# Fitting a helical minibinder to PsbP domain-containing protein 6

A protein surface that places exposed hydrophobic groups beside acidic ones poses two chemical problems at once. A binder must shield the first from water without stranding the second, because burying a charge costs energy unless a partner replaces the lost solvent. The site considered here, on the chloroplastic PsbP domain-containing protein 6 of Arabidopsis thaliana, was such a surface.

Target sequence: REVEVGSYLPLSPSDPSFVLFKAKPSDTPALRAGNVQPYQFVLPPNWKQLRIANILSGNYCQPKCAEPWIEVKFENEKQGKVQVVASPLIRLTNKPNATIEDLGEPEKVIASLGPFVTGNSYDSDELLKTSIEKIGDQTYYKYVLETPFALTGSHNLAKATAKGSTVVLFVVSATEKQWQSSQKTLEAILDSFQL

Starting minibinder, 75 residues: QSPKEMLDEIERILRGMMAVHNPKKGLSEAFIQMAVNETRRIAQGLGMSDDELRRLMIRFLERKRARKLEDLRNQ

Here is the predicted structure of the unmutated complex.
């Protein structure tokens, strides 16, 4: 019933072993309304897009959501899963149009967003590594997490940025078994994420 | 009970056990086995094998132990 993304997404220009997902206004109400900027990332062609339950999708609360919502999800049973989570910027700061740097250091930002990476609790000792990446004028915070009892999986990678009125969080998750077989692929997926 | 609630309950139990553990001592086999025994039924509801539970638990508890040692160092 669910279709592999390679059947309908174009090959990635940078690596033809992946396909490119570029979000467009028709994909979600938040994108249509301009409340989230179009994001993109690559996927292996045998991954599948998941349906988002209406209560999780933010459909009910646009244009003035108070809590984070899920934009899109994709998975492969053997390799892992990804999701894009969007949060209202005002949940994190009173500064309009704040950049990710304006929200604080990487460790402070992930403390606020961690439950949306794990799907349940988050603790700062689960954070293994942070780094900062700039693509054009846009700054991203990148995270490596070990999260043994997270709903999303025992290993999580995250990439966060802020633009307009929204913080966008890209989460790449794996079970222990998926991580052991697919770590490099999952890292490539994370690195491909940008607005 | 949802998977989220089950995972949170495992963490709550393990945090409770760690709260009374002397962090200057390593995690003994007896302590790890007790932690497995306390969480096995919940883990089975999640489809988690004893081996998987044990591996994840050791990672979780060692992180908590390291955090307690760091907190003591900063007193």
């Amino acid at each position: 019933r669910e279709v592999e993304v390679g059947s309908y997404l174009p090959l990635s220009p940078s690596d033809p072993s992946f396909v490119l997902f570029k979000a467009k206004p028709s994909d979600t109400p938040a994108l249509r309304a301009g409340n989230v900027q179009p994001y993109q990332f690559v996927l292996p062609p045998n991954w599948k897009q998941l349906r988002i339950a209406n209560i999780l999708s933010g459909n009910y609360c646009q244009p003035k959501c108070a809590e984070p919502w899920i934009e899109v999800k994709f998975e492969n049973e053997k390799q892992g899963k990804v999701q894009v989570v969007a949060s209202p910027l005002i949940r994190l700061t009173n500064k309009p149009n704040a950049t990710i740097e304006d929200l604080g250091e990487p460790e402070k930002v992930i403390a606020s967003l961690g439950p949306f990476v794990t799907g349940n609790s988050y603790d700062s000792d689960e954070l293994l590594k942070t780094s900062i990446e700039k693509i054009g004028d846009q700054t991203y915070y990148k995270y490596v997490l070990e999260t043994p009892f997270a709903l999303t999986g025992s290993h999580n990678l995250a990439k966060a940025t802020a633009k307009g009125s929204t913080v966008v969080l890209f989460v790449v998750s794996a079970t222990e078994k998926q991580w052991q077989s697919s770590q490099k692929t999952l890292e490539a997926i994370l690195d491909s994420f940008q607005l | 009970q949802s998977p989220k609630e089950m995972l949170d309950e495992i963490e709550r139990i393990l945090r409770g056990m760690m709260a009374v553990h002397n962090p200057k001592k390593g995690l003994s086999e007896a302590f790890i086995q007790m932690a497995v025994n306390e969480t096995r039924r919940i883990a089975q509801g999640l489809g988690m094998s004893d081996d998987e539970l044990r591996r994840l638990m050791i990672r979780f508890l060692e992180r908590k132990r390291a955090r307690k040692l760091e907190d003591l160092r900063n007193q």

All structures and effects on binding described here came from computational prediction, not laboratory measurement.

In the starting model, binder helices 1 and 3 surrounded Phe149, on a target loop, with Leu7, Ile10, Glu11, Leu14, Leu53, Leu56 and Phe60. Helix 1 also met target Asn120 and Ser121, while basic side chains on helix 3 faced target Asp123, Asp125, Glu146 and Glu176. Each step mutated the working design, meaning the best variant up to that point, and was judged against it.

## The borders of the hydrophobic patch

Step 1 changed methionine 57 to valine, and the predicted result was a large loss in affinity. Both side chains, on binder helix 3, only grazed target Phe149. Elsewhere, binder Arg59 lost its hydrogen bond to target His155 and binder Arg63 left target Leu128, although other contacts formed. Valine generally suits helices less well than methionine does, but the contacts did not explain so large an effect. Methionine stayed.

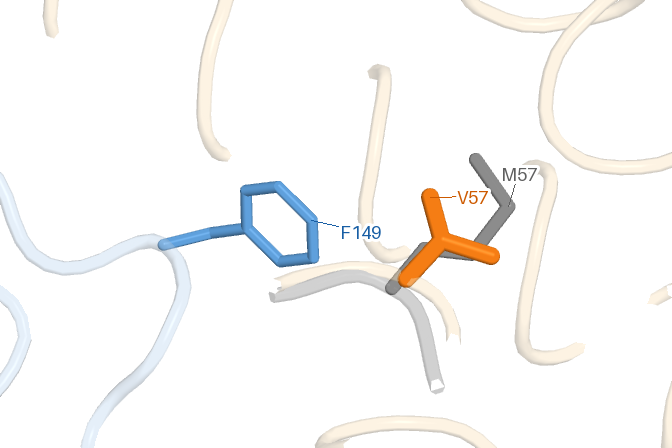
Methionine 57 to valine beside target Phe149, with the old side chain in gray, the new one in orange and the target in blue. Here and below, any dashes link polar atoms that lie close in one sampled model; the text follows the consensus of the predictions, so the two can differ.

Step 2 changed lysine 4 to histidine, and the variant's computed affinity appeared far lower than that of the working design. Lys4, on binder helix 1, had rested against target Asn120, whereas histidine merely brushed target Gly119, Asn120 and Leu151. The rigid ring may have suited this edge poorly, although such faint contacts offered little evidence. The mutation was dropped.

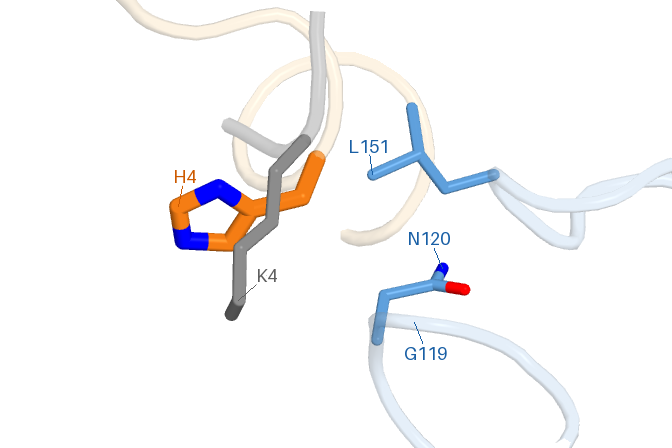
Lysine 4 to histidine, with target Gly119, Asn120 and Leu151.

Were the binder to change arginine 63 to glutamine, as in step 3, the expected result would be essentially unchanged binding. On binder helix 3, arginine had formed a salt bridge with target Glu146 and lain against target Asp125 and Leu128. Glutamine instead hydrogen-bonded to the Glu146 backbone and touched target Asp125 and Glu126. One polar arrangement apparently substituted for another, and arginine was retained.

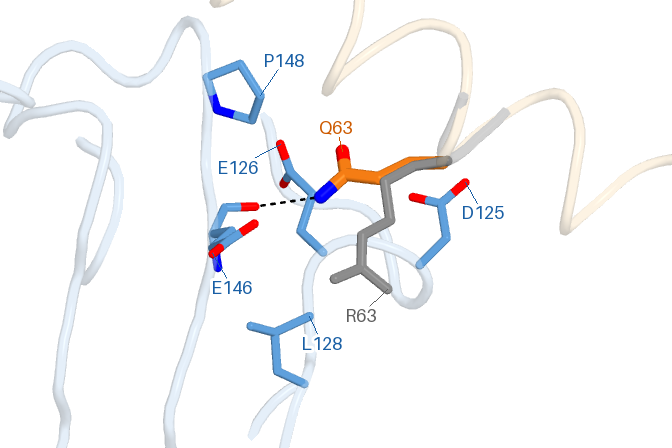
Arginine 63 to glutamine, with target Asp125, Glu126, Leu128 and Glu146.

Step 4 combined lysine 4 to alanine with methionine 57 to valine, and the modelled complex was probably looser than that of the working design. Alanine gave up the packing against target Asn120, valine remained at the fringe of target Phe149, and binder Lys64 no longer packed against target Asp125. This comparison alone could not apportion the effect, and the pair was set aside.

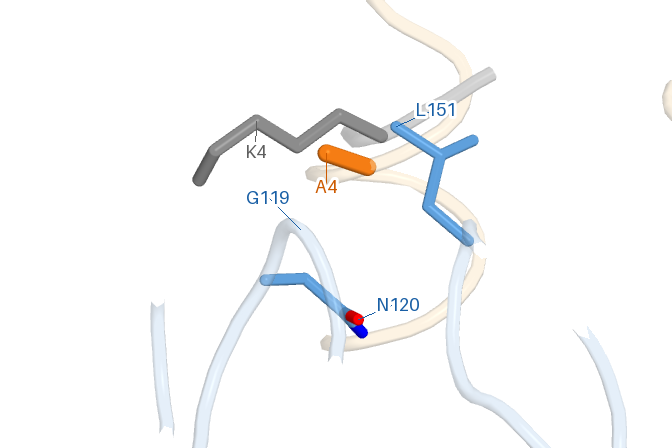
Lysine 4 to alanine in the double mutant, with target Gly119, Asn120 and Leu151.

Step 5 changed lysine 4 to alanine alone, and this binder was predicted to hold the target better than the working design did. Alanine made only glancing contact with target Gly119, Asn120 and Leu151. Farther away, binder Arg67 gained a salt bridge with target Asp125, while binder Arg63 left target Leu128.

Histidine had surrendered the same Asn120 packing with the opposite outcome, so that contact could not explain both results. Alanine's small size and strong preference for helices may have helped. The comparison also pointed to valine as the liability in step 4. Ala4 entered the working design.

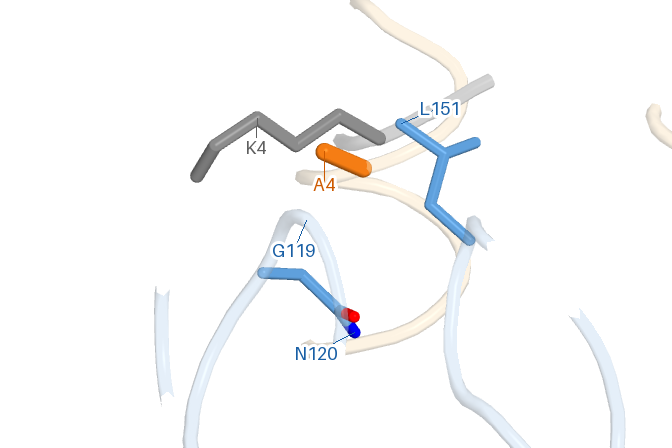
Lysine 4 to alanine alone, with target Gly119, Asn120 and Leu151.

## Along the two contacting helices

Step 6, arginine 15 to lysine, merited a look because it left predicted binding about where it was. In the working design, Arg15 on binder helix 1 formed a salt bridge with target Asp123, and lysine preserved it. Either long, positively charged side chain seemed adequate for pairing with the carboxylate. Arginine remained.

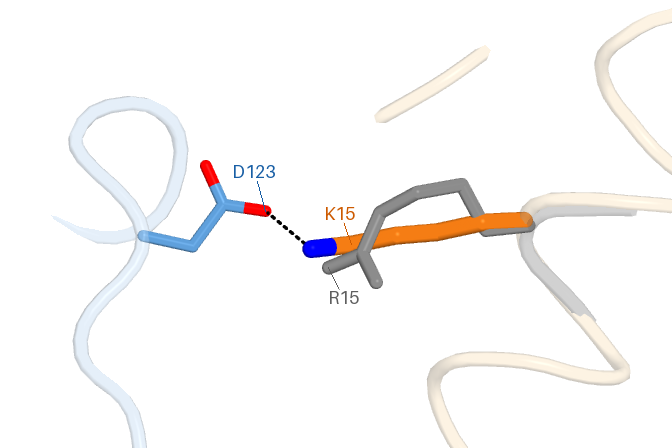
Arginine 15 to lysine, with target Asp123.

For step 7, leucine 7 to methionine, the prediction read as a loss in affinity. Leucine, on binder helix 1, had spanned target Phe149 and Leu151, but methionine kept only the Phe149 contact. Both residues are hydrophobic, so shape probably mattered: branched leucine may have filled the space more snugly than a flexible, unbranched chain. Leucine was kept.

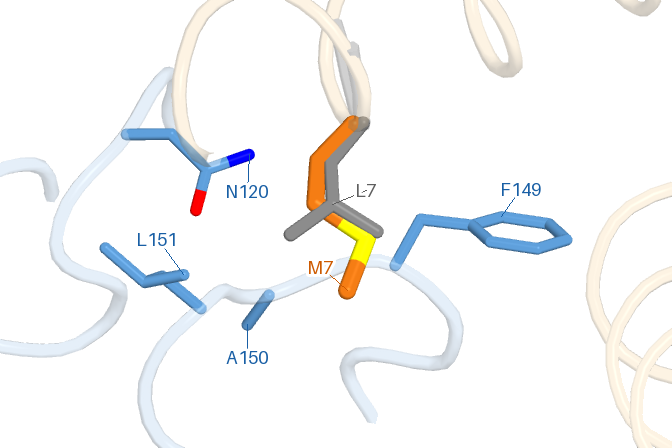
Leucine 7 to methionine, with target Asn120, Phe149, Ala150 and Leu151.

Step 8 changed aspartate 8 to asparagine and leucine 56 to lysine, and computed affinity came out higher than that of the working design. On binder helix 1, Asn8 kept aspartate's hydrogen bonds to target Asn120 and Ser121, though with less packing. On helix 3, Lys56 preserved leucine's contacts with target Pro148 and Phe149 and added hydrogen bonds to the Pro148 backbone and target Ser154.

Lysine can play both roles because its charged amino group sits at the end of a hydrocarbon stem. That offered a plausible explanation, although this step did not separate the two mutations. Both were carried forward.

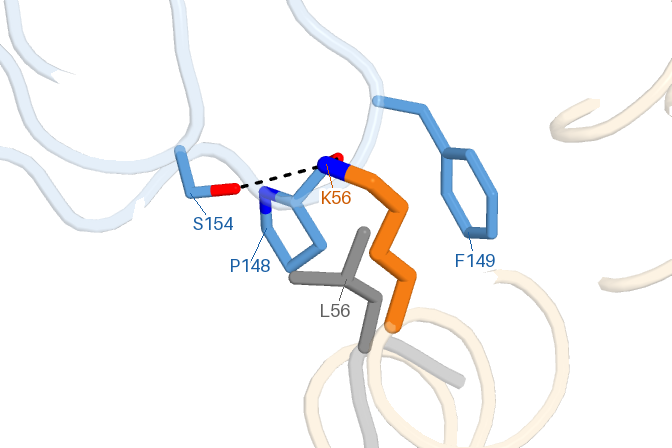
Leucine 56 to lysine, with target Pro148, Phe149 and Ser154.

## Around the target's phenylalanine loop

When this working design took on methionine 57 to valine in step 9, the result was no appreciable change in predicted binding. Either residue again only skirted target Phe149. Binder Arg63 exchanged its salt bridge with target Glu146 for backbone hydrogen bonds to target Asp125 and Leu127, and binder Lys56 lost its bond to target Ser154. The penalty in step 1 thus seemed to depend on the surrounding sequence. Methionine was retained.

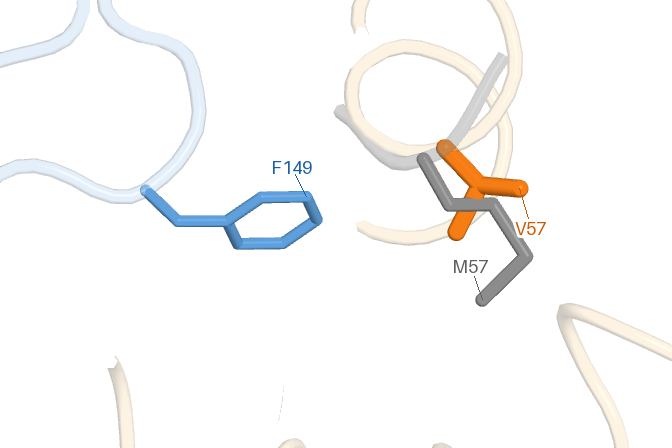
Methionine 57 to valine, with target Phe149.

Step 10 changed methionine 48 to tyrosine and arginine 59 to tyrosine, giving a complex predicted to be looser than that of the working design. Tyr48, in a binder loop, made fuller contact with target Phe149. Tyr59, on helix 3, lay against target Glu146 and Pro148 but forfeited arginine's salt bridges to target Glu146 and Glu176. Binder Arg63 also lost its bridge to Glu146. Added packing may have failed to repay the lost charge pairing, but neither mutation was tested alone. Neither was kept.

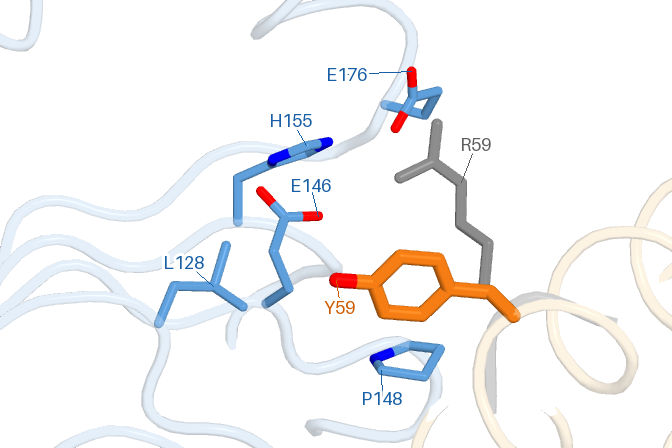
Arginine 59 to tyrosine, with target Glu146, Pro148, His155 and Glu176.

The binder bearing leucine 53 to tyrosine, in step 11, was expected to stick far less well than the working design. Leucine on binder helix 3 had formed part of the enclosure around target Phe149. With tyrosine, the binder could not be placed reliably on the target, so there were no new contacts to interpret. The larger ring and its hydroxyl may have been hard to accommodate there. Leucine stayed.

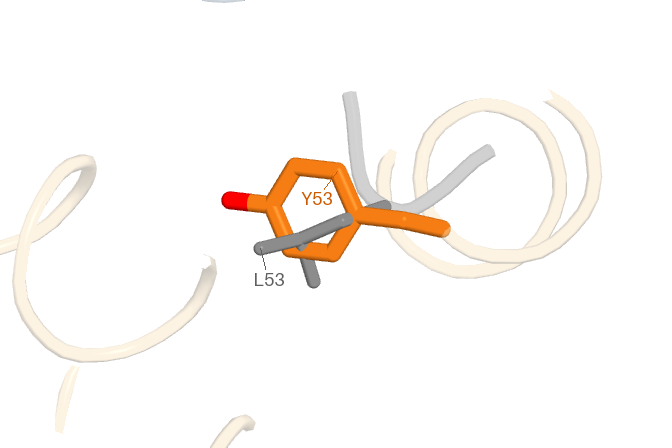
Leucine 53 to tyrosine, with the old binder superimposed on the new pose and no target residue near enough to draw.

Step 12, lysine 56 to isoleucine, was instructive because it greatly impaired predicted binding. Isoleucine still touched target Pro148 and Phe149, and also reached target Glu176, but it could not form lysine's hydrogen bonds to the Pro148 backbone and target Ser154. Binder Asn8 also lost its bonds to target Ser121. Hydrophobic contact alone appeared inferior to lysine's combination of packing and polar bonding, and lysine was retained.

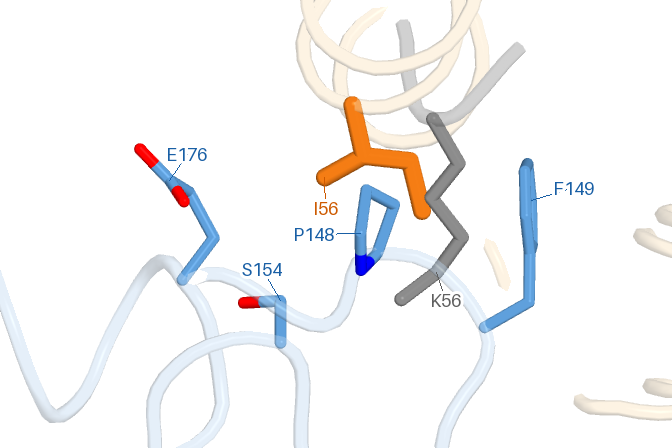
Lysine 56 to isoleucine, with target Pro148, Phe149, Ser154 and Glu176.

## The face of helix 1 and its neighbours

Step 13 returned asparagine 8 to aspartate, and the prediction suggested no real difference in affinity. Both residues hydrogen-bonded to target Asn120 and Ser121, including the serine backbone, and aspartate added some packing. Because this reversal left binder Lys56 in place, it indicated that lysine had supplied most of the gain in step 8. Asn8 remained in the working design.

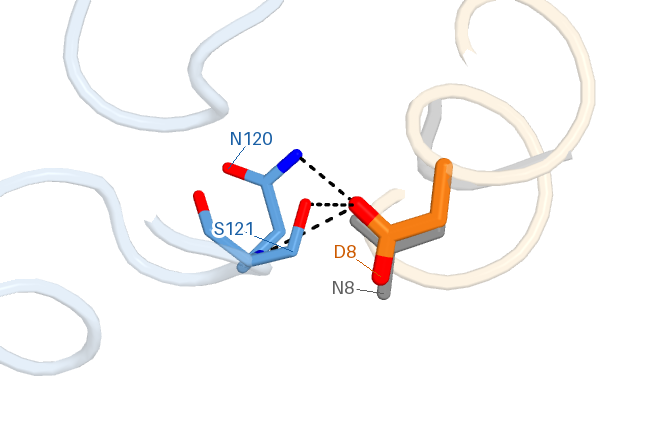
Asparagine 8 to aspartate, with target Asn120 and Ser121.

Step 14 changed leucine 7 to tyrosine, and modelled affinity was lower than that of the working design. Tyrosine maintained contact with target Phe149 and Leu151 and added target Ala150, while binder Arg63 lost its salt bridge to target Glu146. Touching more of the loop was therefore no guarantee of improvement. Together with the methionine result, this suggested that leucine's compact shape suited the position, and it was kept.

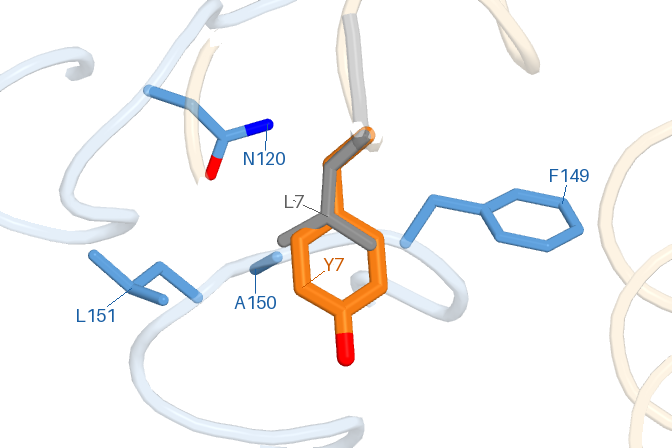
Leucine 7 to tyrosine, with target Asn120, Phe149, Ala150 and Leu151.

When the binder took on glutamate 11 to methionine in step 15, the result was a slight improvement in predicted binding. Glutamate, on helix 1, had touched target Phe149 and hydrogen-bonded to target Ser121, but it also placed a negative charge near target Glu126. Methionine kept the Phe149 contact while shedding both the hydrogen bond and the repulsion. Binder Met48 now also met Phe149, and binder Phe60 met Glu126. Relief of the charge conflict may have narrowly outweighed the lost bond. Met11 was carried forward.

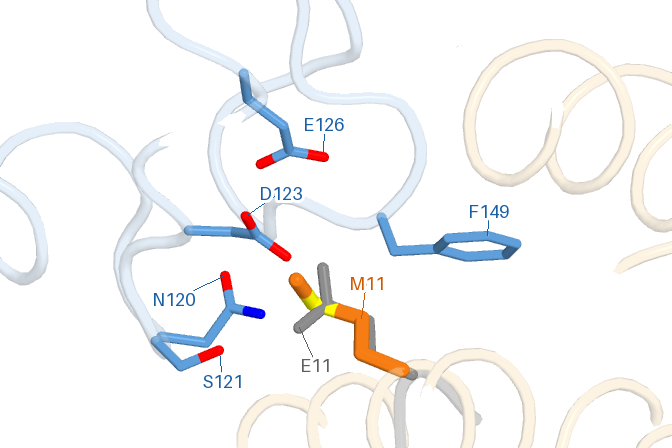
Glutamate 11 to methionine, with target Ser121, Asp123, Glu126 and Phe149.

Step 16 changed methionine 57 to valine in this new background, and the modelled complex was about as tight as that of the working design. Methionine now rested against target Phe149, whereas valine scarcely reached it. Polar contacts along binder helix 3 also shifted. The packing at position 57 therefore seemed dispensable in this setting, but valine offered no advantage and was not adopted.

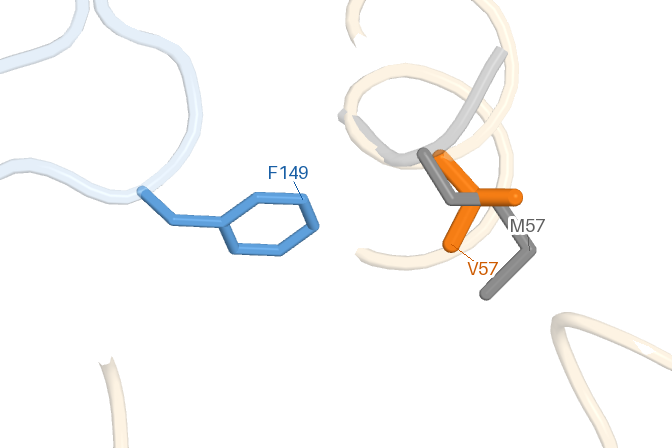
Methionine 57 to valine, shown beside target Phe149.

Step 17 changed leucine 7 to phenylalanine and methionine 11 to tyrosine, and this binder was predicted to hold the target less well than the working design did. Binder Phe7 added target Ala150 to its contacts but lost target Asn120. Binder Tyr11 kept target Phe149 and hydrogen-bonded to target Glu126, while binder Met57 drew away from Phe149. Two new rings may have crowded the enclosure, although their separate effects were unknown. The pair was discarded.

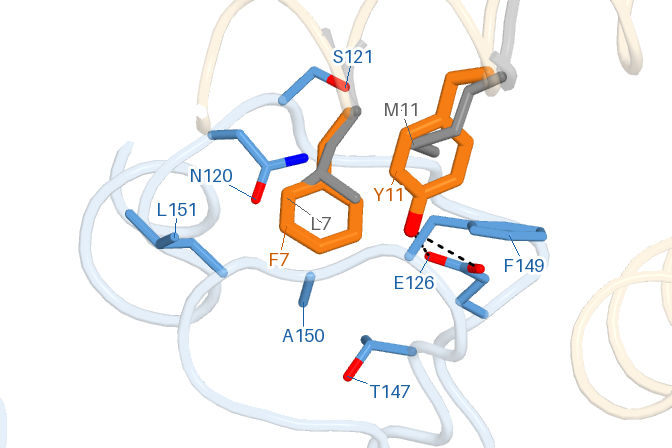
Leucine 7 to phenylalanine and methionine 11 to tyrosine, with target Asn120, Glu126, Phe149, Ala150 and Leu151.

Step 18, arginine 15 to methionine, deserved attention because it severely weakened predicted binding. Arginine had paired with target Asp123, and the variant yielded no trustworthy arrangement of the complex. Since lysine had been tolerated here, the positive charge was probably the important feature, which a neutral chain could not supply. Arginine stayed.

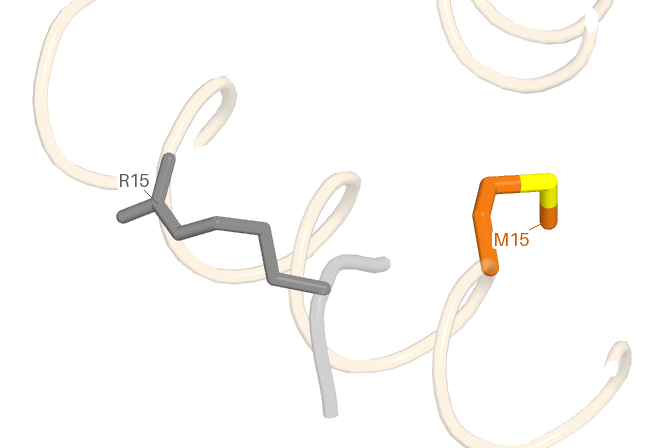
Arginine 15 to methionine, with the old binder overlaid on the new pose and no target residue close enough to show.

## The assembled interface

The best design overall emerged from step 15. It carried lysine 4 to alanine, aspartate 8 to asparagine, glutamate 11 to methionine and leucine 56 to lysine. Its predicted binding was far better than that of the starting design, and its interface was modelled with confidence.

Final sequence: QSPAEMLNEIMRILRGMMAVHNPKKGLSEAFIQMAVNETRRIAQGLGMSDDELRRKMIRFLERKRARKLEDLRNQ

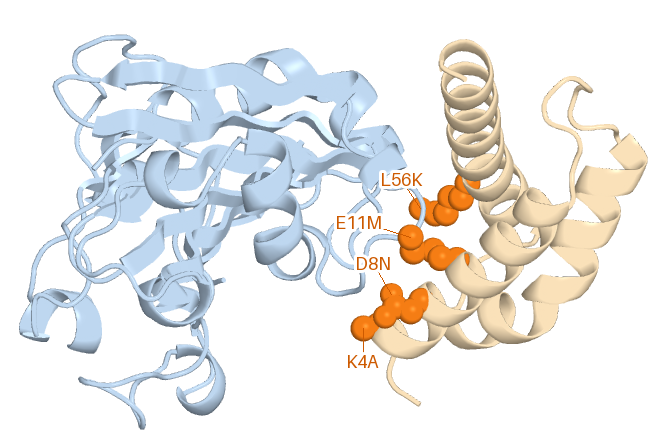
The whole final complex, with the target in pale blue, the binder in pale orange and the side chains that differ from the start as orange spheres.

The predictions favored a closely fitted hydrophobic enclosure for target Phe149, built from binder Leu7, Ile10, Met11, Leu14, Met48, Leu53, Met57 and Phe60. Leucine fared best among the residues tried at positions 7 and 53. At position 56 they favored lysine, which packed against the target loop while hydrogen-bonding to the backbone of target Pro148 and to target Ser154.

Around that enclosure, they favored alanine at binder position 4, either asparagine or aspartate at 8, and a positive side chain at 15 facing target Asp123. Binder Arg59, Lys64 and Arg67 supplied further partners for the target's carboxylates, while position 63 accepted glutamine as well as arginine.

The predictions argued against histidine at binder position 4, methionine or tyrosine at 7, tyrosine at 53, isoleucine at 56 and loss of the charge at 15. More mildly, they disfavored glutamate at 11 beside target Glu126. Valine at 57 was costly in the early backgrounds and at best neutral in the later ones.